Changing a minibinder against a Paenibacillus DinB superfamily protein

The target is a DinB superfamily protein from Paenibacillus.

Target sequence: MNDGQLDEFLLISKHRLVSHYQVKLLSCLQCTSPEMLWDQESEGENCIGSIVLHIIAHVDRNTKRLSNPDTRFNQGIETHFPNEPMSKLELIARVTESFEALGVAIDQSHSKNHSSMYDLYHLVEHTAYHSGQVIDRVQRHAVSICAARAE

Starting binder: SWEAQHRRILKVADLYRRLIALEDRLAALPPGSPEAEAVRRERDAVVEEAVDAAYEVIRNGPEDEGTKQAKKDLLRKGLSP

Predicted complex (target, then binder):
Amino acid sequence: MNDGQLDEFLLISKHRLVSHYQVKLLSCLQCTSPEMLWDQESEGENCIGSIVLHIIAHVDRNTKRLSNPDTRFNQGIETHFPNEPMSKLELIARVTESFEALGVAIDQSHSKNHSSMYDLYHLVEHTAYHSGQVIDRVQRHAVSICAARAE
Amino acid sequence: SWEAQHRRILKVADLYRRLIALEDRLAALPPGSPEAEAVRRERDAVVEEAVDAAYEVIRNGPEDEGTKQAKKDLLRKGLSP
Repeated sequence: MNDGQLDEFLLISKHRLVSHYQVKLLSCLQCTSPEMLWDQESEGENCIGSIVLHIIAHVDRNTKRLSNPDTRFNQGIETHFPNEPMSKLELIARVTESFEALGVAIDQSHSKNHSSMYDLYHLVEHTAYHSGQVIDRVQRHAVSICAARAE
Repeated sequence: SWEAQHRRILKVADLYRRLIALEDRLAALPPGSPEAEAVRRERDAVVEEAVDAAYEVIRNGPEDEGTKQAKKDLLRKGLSP
């Protein structure tokens, strides 16, 4: 990969993360009641709020890695889904802050190597997948409401 | 190989570039116009190409087959407008 392709990859990744996935996550949060946000639908299943916190933990890790490529991280982020209830407004603020900081870090990045591409692509795919989980949970609640009314 | 995975990632990035351009065109058109409908159809086709291409990256990555399969449907929900 040449430097021009890497520069384009960074810009495209920023757009997907900041302009696409952030927007979808915020729309989902606005449509989710505070009760549903932290409700575990079954034993061992992550609630919507925990999935969102997991997403922004990965976003924040990548912001730090872009700012300082030598940064080392503790293990276990892949299985860390914090159930730390907070207000919907607080969670929305956390999402907005994290994605904005990521956008700034991408703009200021001087680290243009294959390792940076892998880490950022993983974030793009990870965010797509977990955003899909959030959307699925929001849709599941809408279907459940419709089913209850049909009784 | 890593070179093949690199090429797969670049293909996904190109499809995302095309999605961005199509979404910009759609935003500039009157809602419900025949032109907007044509652009929307093209955008939806590119979304499906992007899902398939992103799934190929996942298929050739380290995760187990059950995780890979479950990810495709959720990936589509995330990628879609």

All structures and binding changes here are computed predictions, not measurements.

The first variant is A54I, in the binder's second helix, where Ala54 only grazes target Tyr121 and Glu125. Basically, A54I pushes predicted binding far below the starting design, our reference. Ile54 gets no better hold on either residue, and although some packing appears elsewhere, binder Leu79 loses its backbone hydrogen bond to target Arg16. The branched side chain may disturb how the helices sit.

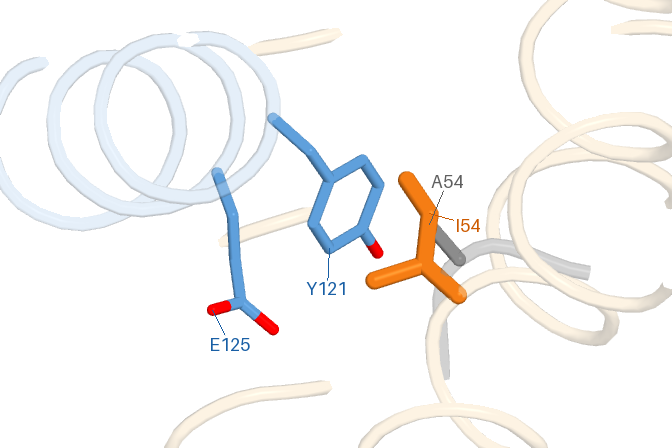
A54I near target Tyr121 and Glu125, with the old side chain gray, the new one orange and target residues blue. Here and below, any dashes link polar atoms that lie close in one sampled model; the text goes by what most predictions agree on, which may be fewer bonds.

Next come R17E and K77L. Binder Arg17, in the first helix, rests against target Ile12. Lys77, in the third, forms a salt bridge with target Asp136 and hydrogen bonds to Gln139 and, through its backbone, Lys24. The computed call is strongly unfavorable, and no reliable pose emerges. Leucine cannot make lysine's side-chain polar bonds, but the charge reversal at 17 could also be responsible.

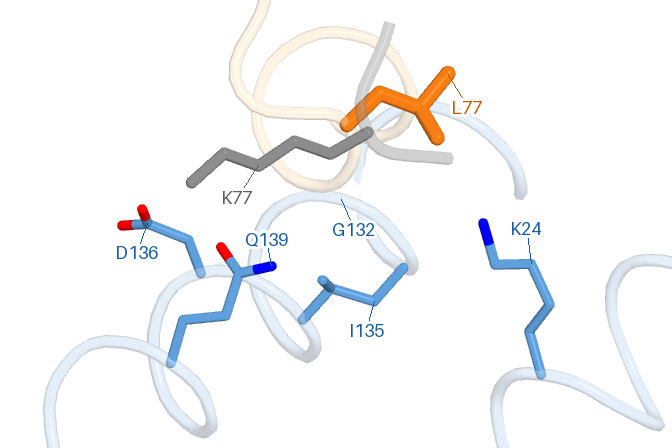
K77L laid onto the earlier pose, with target Lys24, Asp136 and Gln139.

A13V, R17I and K77V replace the same two residues plus Ala13, which sits against target Phe9. Carrying all three, the binder is predicted to bind far worse than the reference. Again the pose is uncertain. Losing two positive charges or putting beta-branched residues into helices might each contribute.

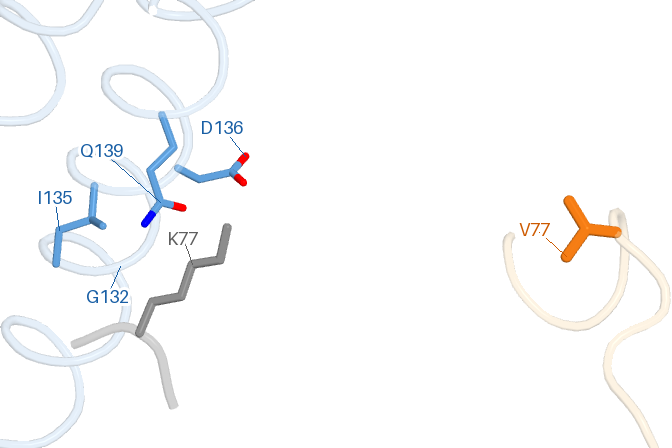
K77V laid onto the earlier pose, with target Ile135, Asp136 and Gln139.

L19K changes a first-helix leucine that only brushes target Arg16. It pushes predicted binding sharply downward. Lys19 skims target His20, and binder Arg17 gains a salt bridge to target Glu8, but contacts with target Phe9, Asp136 and Arg16 are lost elsewhere. Such scattered losses suggest that the leucine supports the binder's own fold.

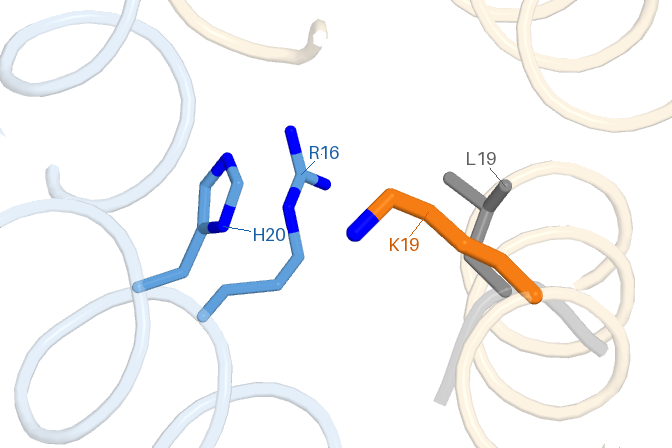
L19K beside target Arg16 and His20.

A13G removes the methyl group that meets target Phe9. The modelled effect on binding is very unfavorable, with no dependable pose. Glycine offers no side chain to pack and tends to destabilize helices, and either could explain this.

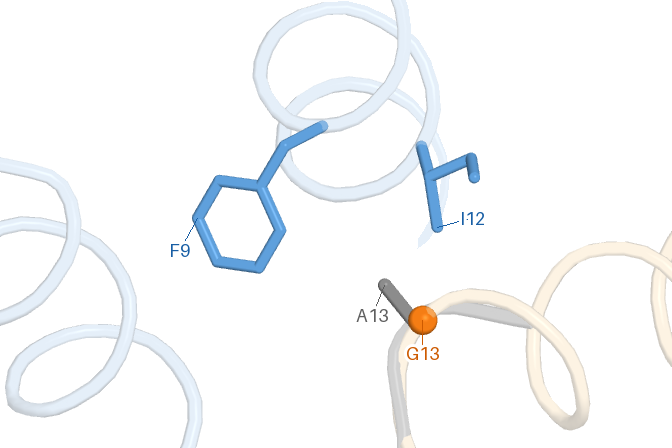
A13G beside target Phe9 and Ile12.

W2R and H6E sit at the start of the first helix. Binder Trp2 stacks against and hydrogen bonds to target Tyr118, while His6 touches target Met1 and Met117. With both changes, the binder is expected to bind better, and it becomes the reference. Arg2 finds no stable partner, Glu6 keeps the Met117 contact, and binder Leu10 now reaches Met117 too. The contacts don't readily explain the gain, and neither change can take the credit alone.

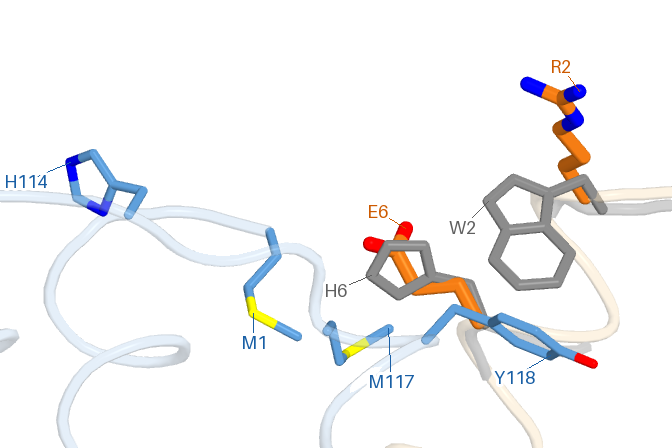
W2R and H6E with target Met1, Met117 and Tyr118.

S80W and P81W alter the binder's tail, where the Ser80 backbone hydrogen bonds to target Lys24 and Pro81 lies loosely by target His20 and Lys24. Basically, the pair drives predicted binding far downward. Trp81 bonds to Lys24 through its backbone and lies against target Ile135 and Arg149, but Trp80 contributes little. Binder residues 77 and 80 lose their Lys24 bonds, so the bulky rings may displace a well-placed backbone.

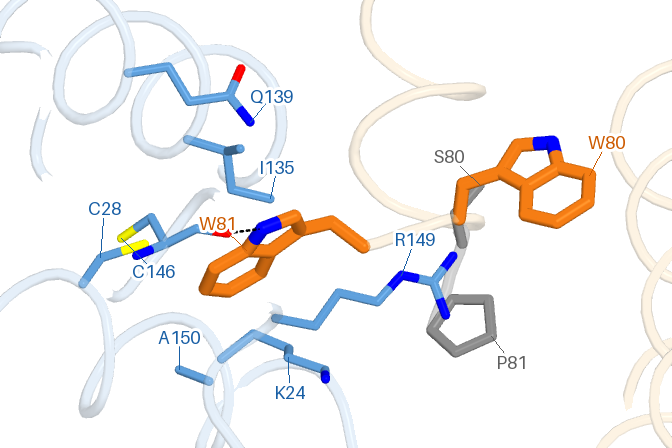
S80W and P81W, with the old binder laid onto the new pose, near target Lys24, Ile135 and Arg149.

E6Y and K77H replace the glutamate on target Met117 and the lysine paired with target Asp136. The computed verdict is heavily unfavorable, and the binder cannot be placed with confidence. Histidine is shorter than lysine and mostly uncharged, so it is probably a poor partner for Asp136, though Tyr6 may share the blame.

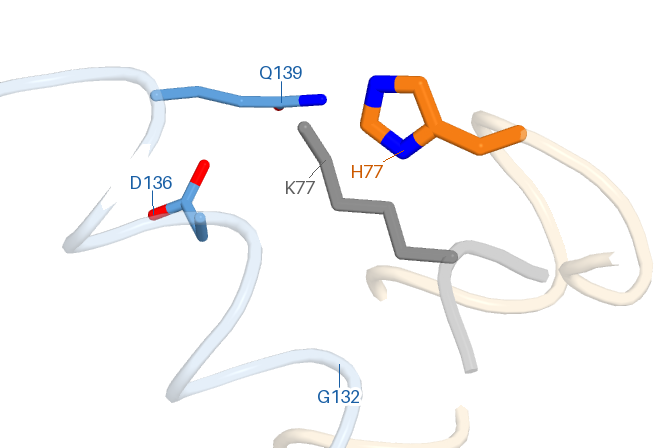
K77H laid onto the earlier pose, with target Gly132, Asp136 and Gln139.

L79Y changes a third-helix residue whose backbone hydrogen bonds to target Arg16 and His20. Carrying it, the binder is predicted to bind much worse than the reference. Tyr79 packs against target Tyr21 and Ala128, but both backbone bonds disappear. Fitting in the ring probably moves the main chain away from its partners.

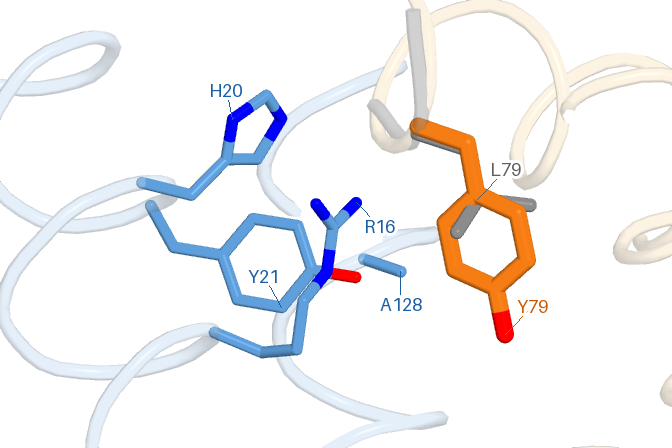
L79Y among target Arg16, His20, Tyr21 and Ala128.

I9V, L10W and R17Y all lie along the first helix. Binder Ile9 contacts target Phe9, Met117, Tyr118 and Tyr121, Leu10 contacts Met1 and Met117, and Arg17 contacts Ile12. Together they send predicted binding steeply downward. Trp10 adds target Gln5 and Phe9, and Tyr17 keeps Ile12, but Val9 retains only Tyr121. Shortening a residue within that aromatic cluster is a plausible cause, though it is not isolated here.

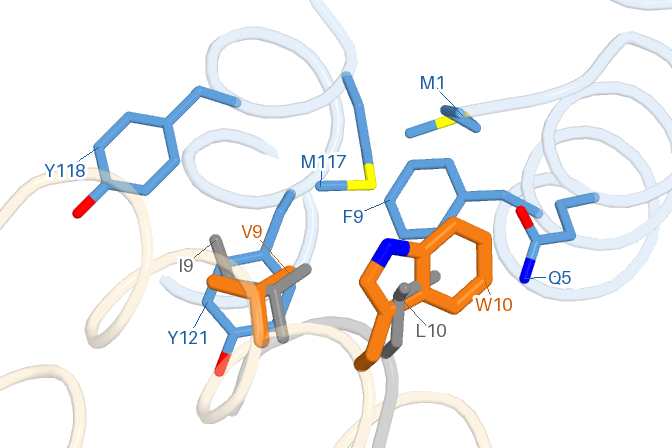
I9V and L10W with target Met1, Phe9, Tyr118 and Tyr121.

G78S adds a side chain to a third-helix residue whose backbone bonds to target His20 and Lys24. The predicted effect on binding is about neutral, so the reference stays. Ser78 nestles against target Tyr21, Ala128 and Ser131 and hydrogen bonds to the Ala128 backbone. However, binder residues 77 and 78 lose their backbone bonds to Lys24, which may cancel the benefit.

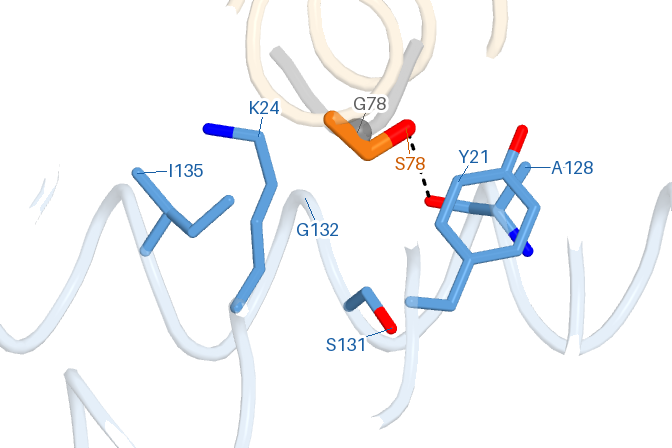
G78S among target Tyr21, Lys24, Ala128 and Ser131.

The next variant combines G78S, again replacing the glycine by target His20 and Lys24, with R2E and Q5L, at positions with no lasting target contact. This binder is modelled to bind better and becomes the reference. Leu5 lies on target Tyr118, which Glu2 only grazes, and binder Glu6 hydrogen bonds to the target Met1 backbone. Ser78 makes its earlier contacts and this time keeps Lys24. Since G78S alone is neutral, the gain seems to need one or both of the other changes, with leucine covering the tyrosine ring an appealing explanation.

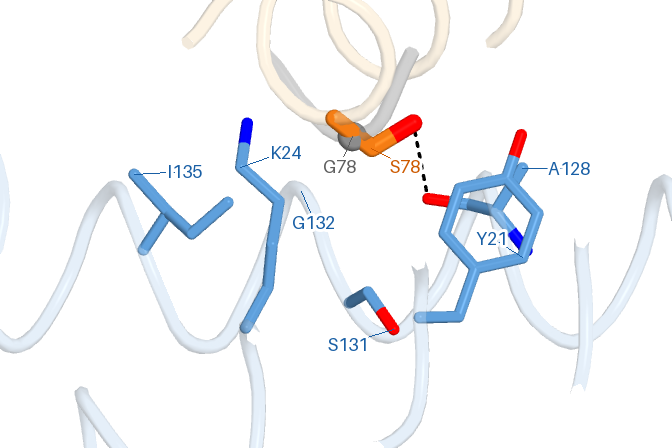
G78S, in the combined variant, with target Tyr21, Lys24, Ala128 and Ser131.

L75K replaces a third-helix leucine in light contact with target Tyr21, Glu125 and Ala128. Basically, it pushes predicted binding a long way down and leaves no trustworthy pose. Despite the nearby glutamate, this spot may be too enclosed for a charge, or the leucine may help hold the binder's helices together.

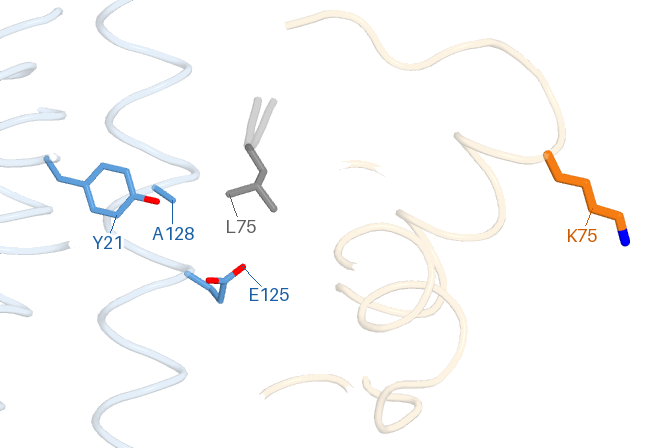
L75K laid onto the earlier pose, with target Tyr21, Glu125 and Ala128.

E23V and P81M change a first-helix glutamate, which forms a salt bridge with target Arg16, and the terminal proline loosely beside target Lys24. The computed call is unfavorable. Met81 reaches target Ile135 and bonds to Lys24 through its backbone, but binder Ser80 loses its own Lys24 bond and Val23 holds on to nothing. The new packing apparently does not repay the lost polar contacts.

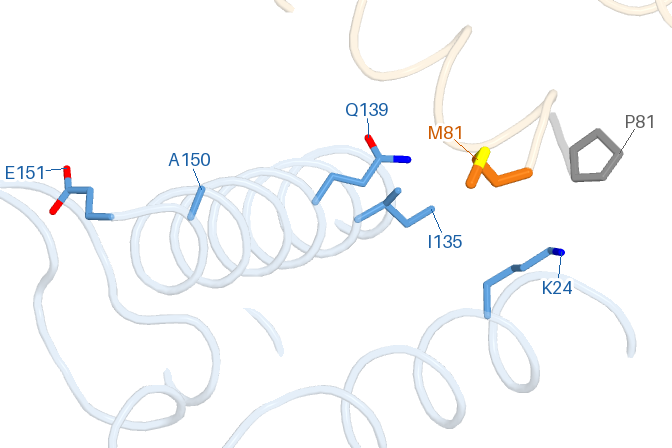
P81M near target Lys24, Ile135 and Gln139.

Y16I and K77F come next. Binder Tyr16 lies against target Arg16 and hydrogen bonds to Glu125, while Lys77 engages target Ile135, Asp136 and Gln139. Carrying both, the binder is expected to bind far worse, and no convincing pose is found. Each change removes a polar group facing an acidic target residue, so either could be at fault.

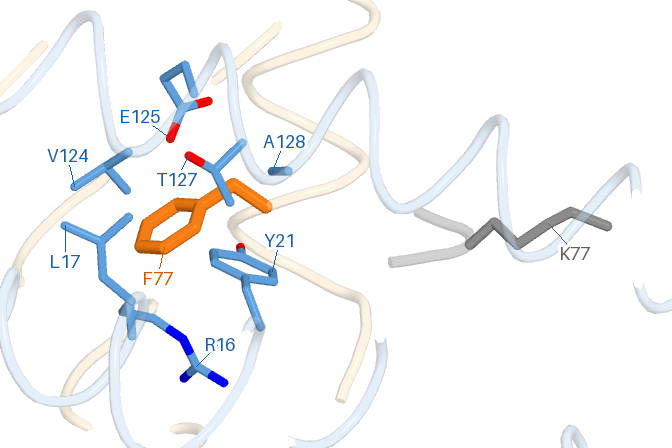
K77F laid onto the earlier pose, with target Arg16, Tyr21, Glu125 and Ala128 drawn.

I58M changes a second-helix residue that has no consistent target contact in the reference. It pushes predicted binding upward and is carried forward. Met58 packs against target Glu125 and Tyr129, with a backbone hydrogen bond to Glu125. Binder Leu74, Leu75 and Leu79 pick up contacts with target Asp136, Ala128 and His20 respectively, although binder Tyr16 loses its bond to Glu125. The longer, flexible side chain probably spans a gap that isoleucine cannot.

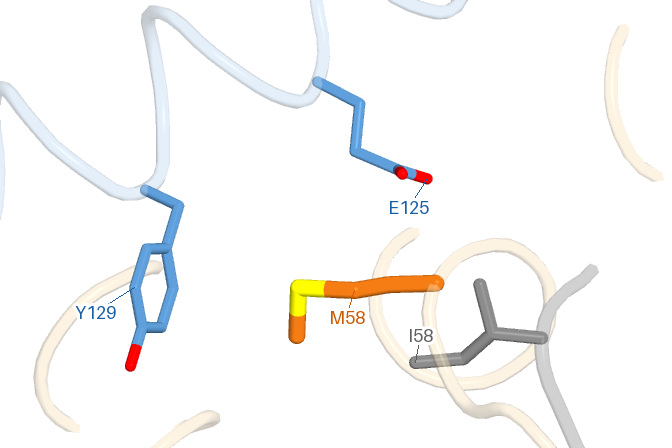
I58M beside target Glu125 and Tyr129.

A54L, L74Y and K77E span two helices. Binder Ala54 skims target Tyr121 and Glu125, Leu74 sits on target Tyr129, Gly132, Gln133 and Asp136, and Lys77 touches target Lys24, Ile135, Asp136 and Gln139. The predicted effect is strongly unfavorable. Tyr74 keeps the same partners and Leu54 adds none, while Glu77 loses Asp136 and binder Met58 loses its backbone bond to target Glu125. Repulsion between Glu77 and Asp136 is plausible, as is crowding at 54.

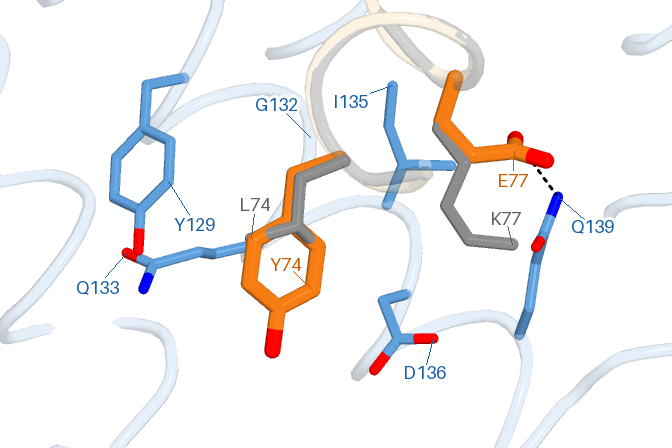
L74Y and K77E with target Tyr129, Gly132, Asp136 and Gln139.

A13L and I20M alter the first-helix residues resting on target Phe9 and His15, respectively. With them, the binder is predicted to bind about like the reference, which stays. Both keep their partners, but binder Ile9 loses target Phe9. Position 13 appears to have room for leucine, which may simply take over some of its neighbor's packing.

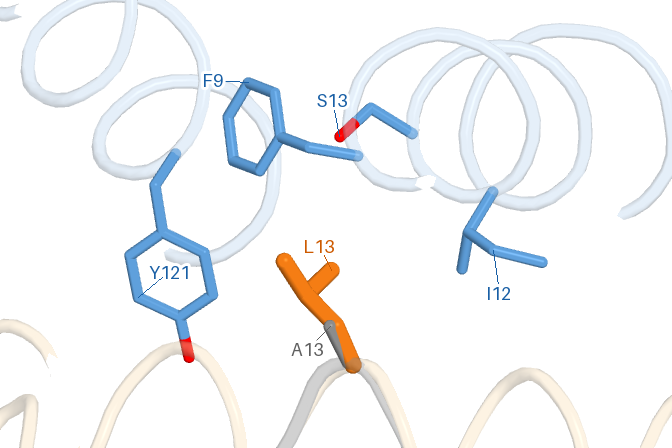
A13L with target Phe9, Ile12 and Tyr121.

The best design overall is the I58M variant, which differs from the start by W2E, Q5L, H6E, I58M and G78S. It is predicted to bind far better than the starting binder, with a confidently modelled interface.

Final binder: SEEALERRILKVADLYRRLIALEDRLAALPPGSPEAEAVRRERDAVVEEAVDAAYEVMRNGPEDEGTKQAKKDLLRKSLSP

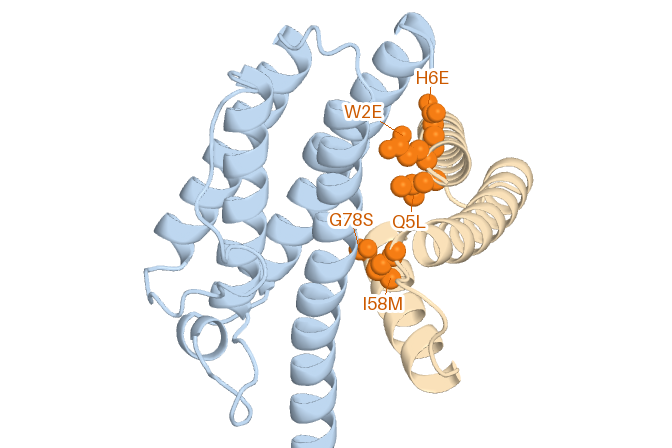
The final complex, with the target pale blue, the binder pale orange and side chains that differ from the start as orange spheres.

For this target, the predictions favor nonpolar side chains along the binder's first helix: Leu5, Ile9, Val12 and Ala13 over target Phe9, Tyr118 and Tyr121, and Leu10 on target Met1. Position 13 appears to need a side chain, with leucine tolerated alongside I20M. In the second helix they favor Val57 on target Tyr121, a flexible methionine at 58 reaching target Glu125 and Tyr129, and a small residue at 54.

In the third helix, the favored design has leucines at 74, 75 and 79, glycine or serine at 78, and lysine at 77 facing target Asp136 and Gln139. Every variant replacing that lysine fares far worse in the predictions, although each also carries other changes. The backbone from 77 to 81 should stay within hydrogen-bonding reach of target His20 and Lys24. The predictions argue against tyrosine at 79, paired tryptophans in the tail, glycine at 13, and lysine in place of Leu19 or Leu75, even though those leucines look only lightly involved with the target.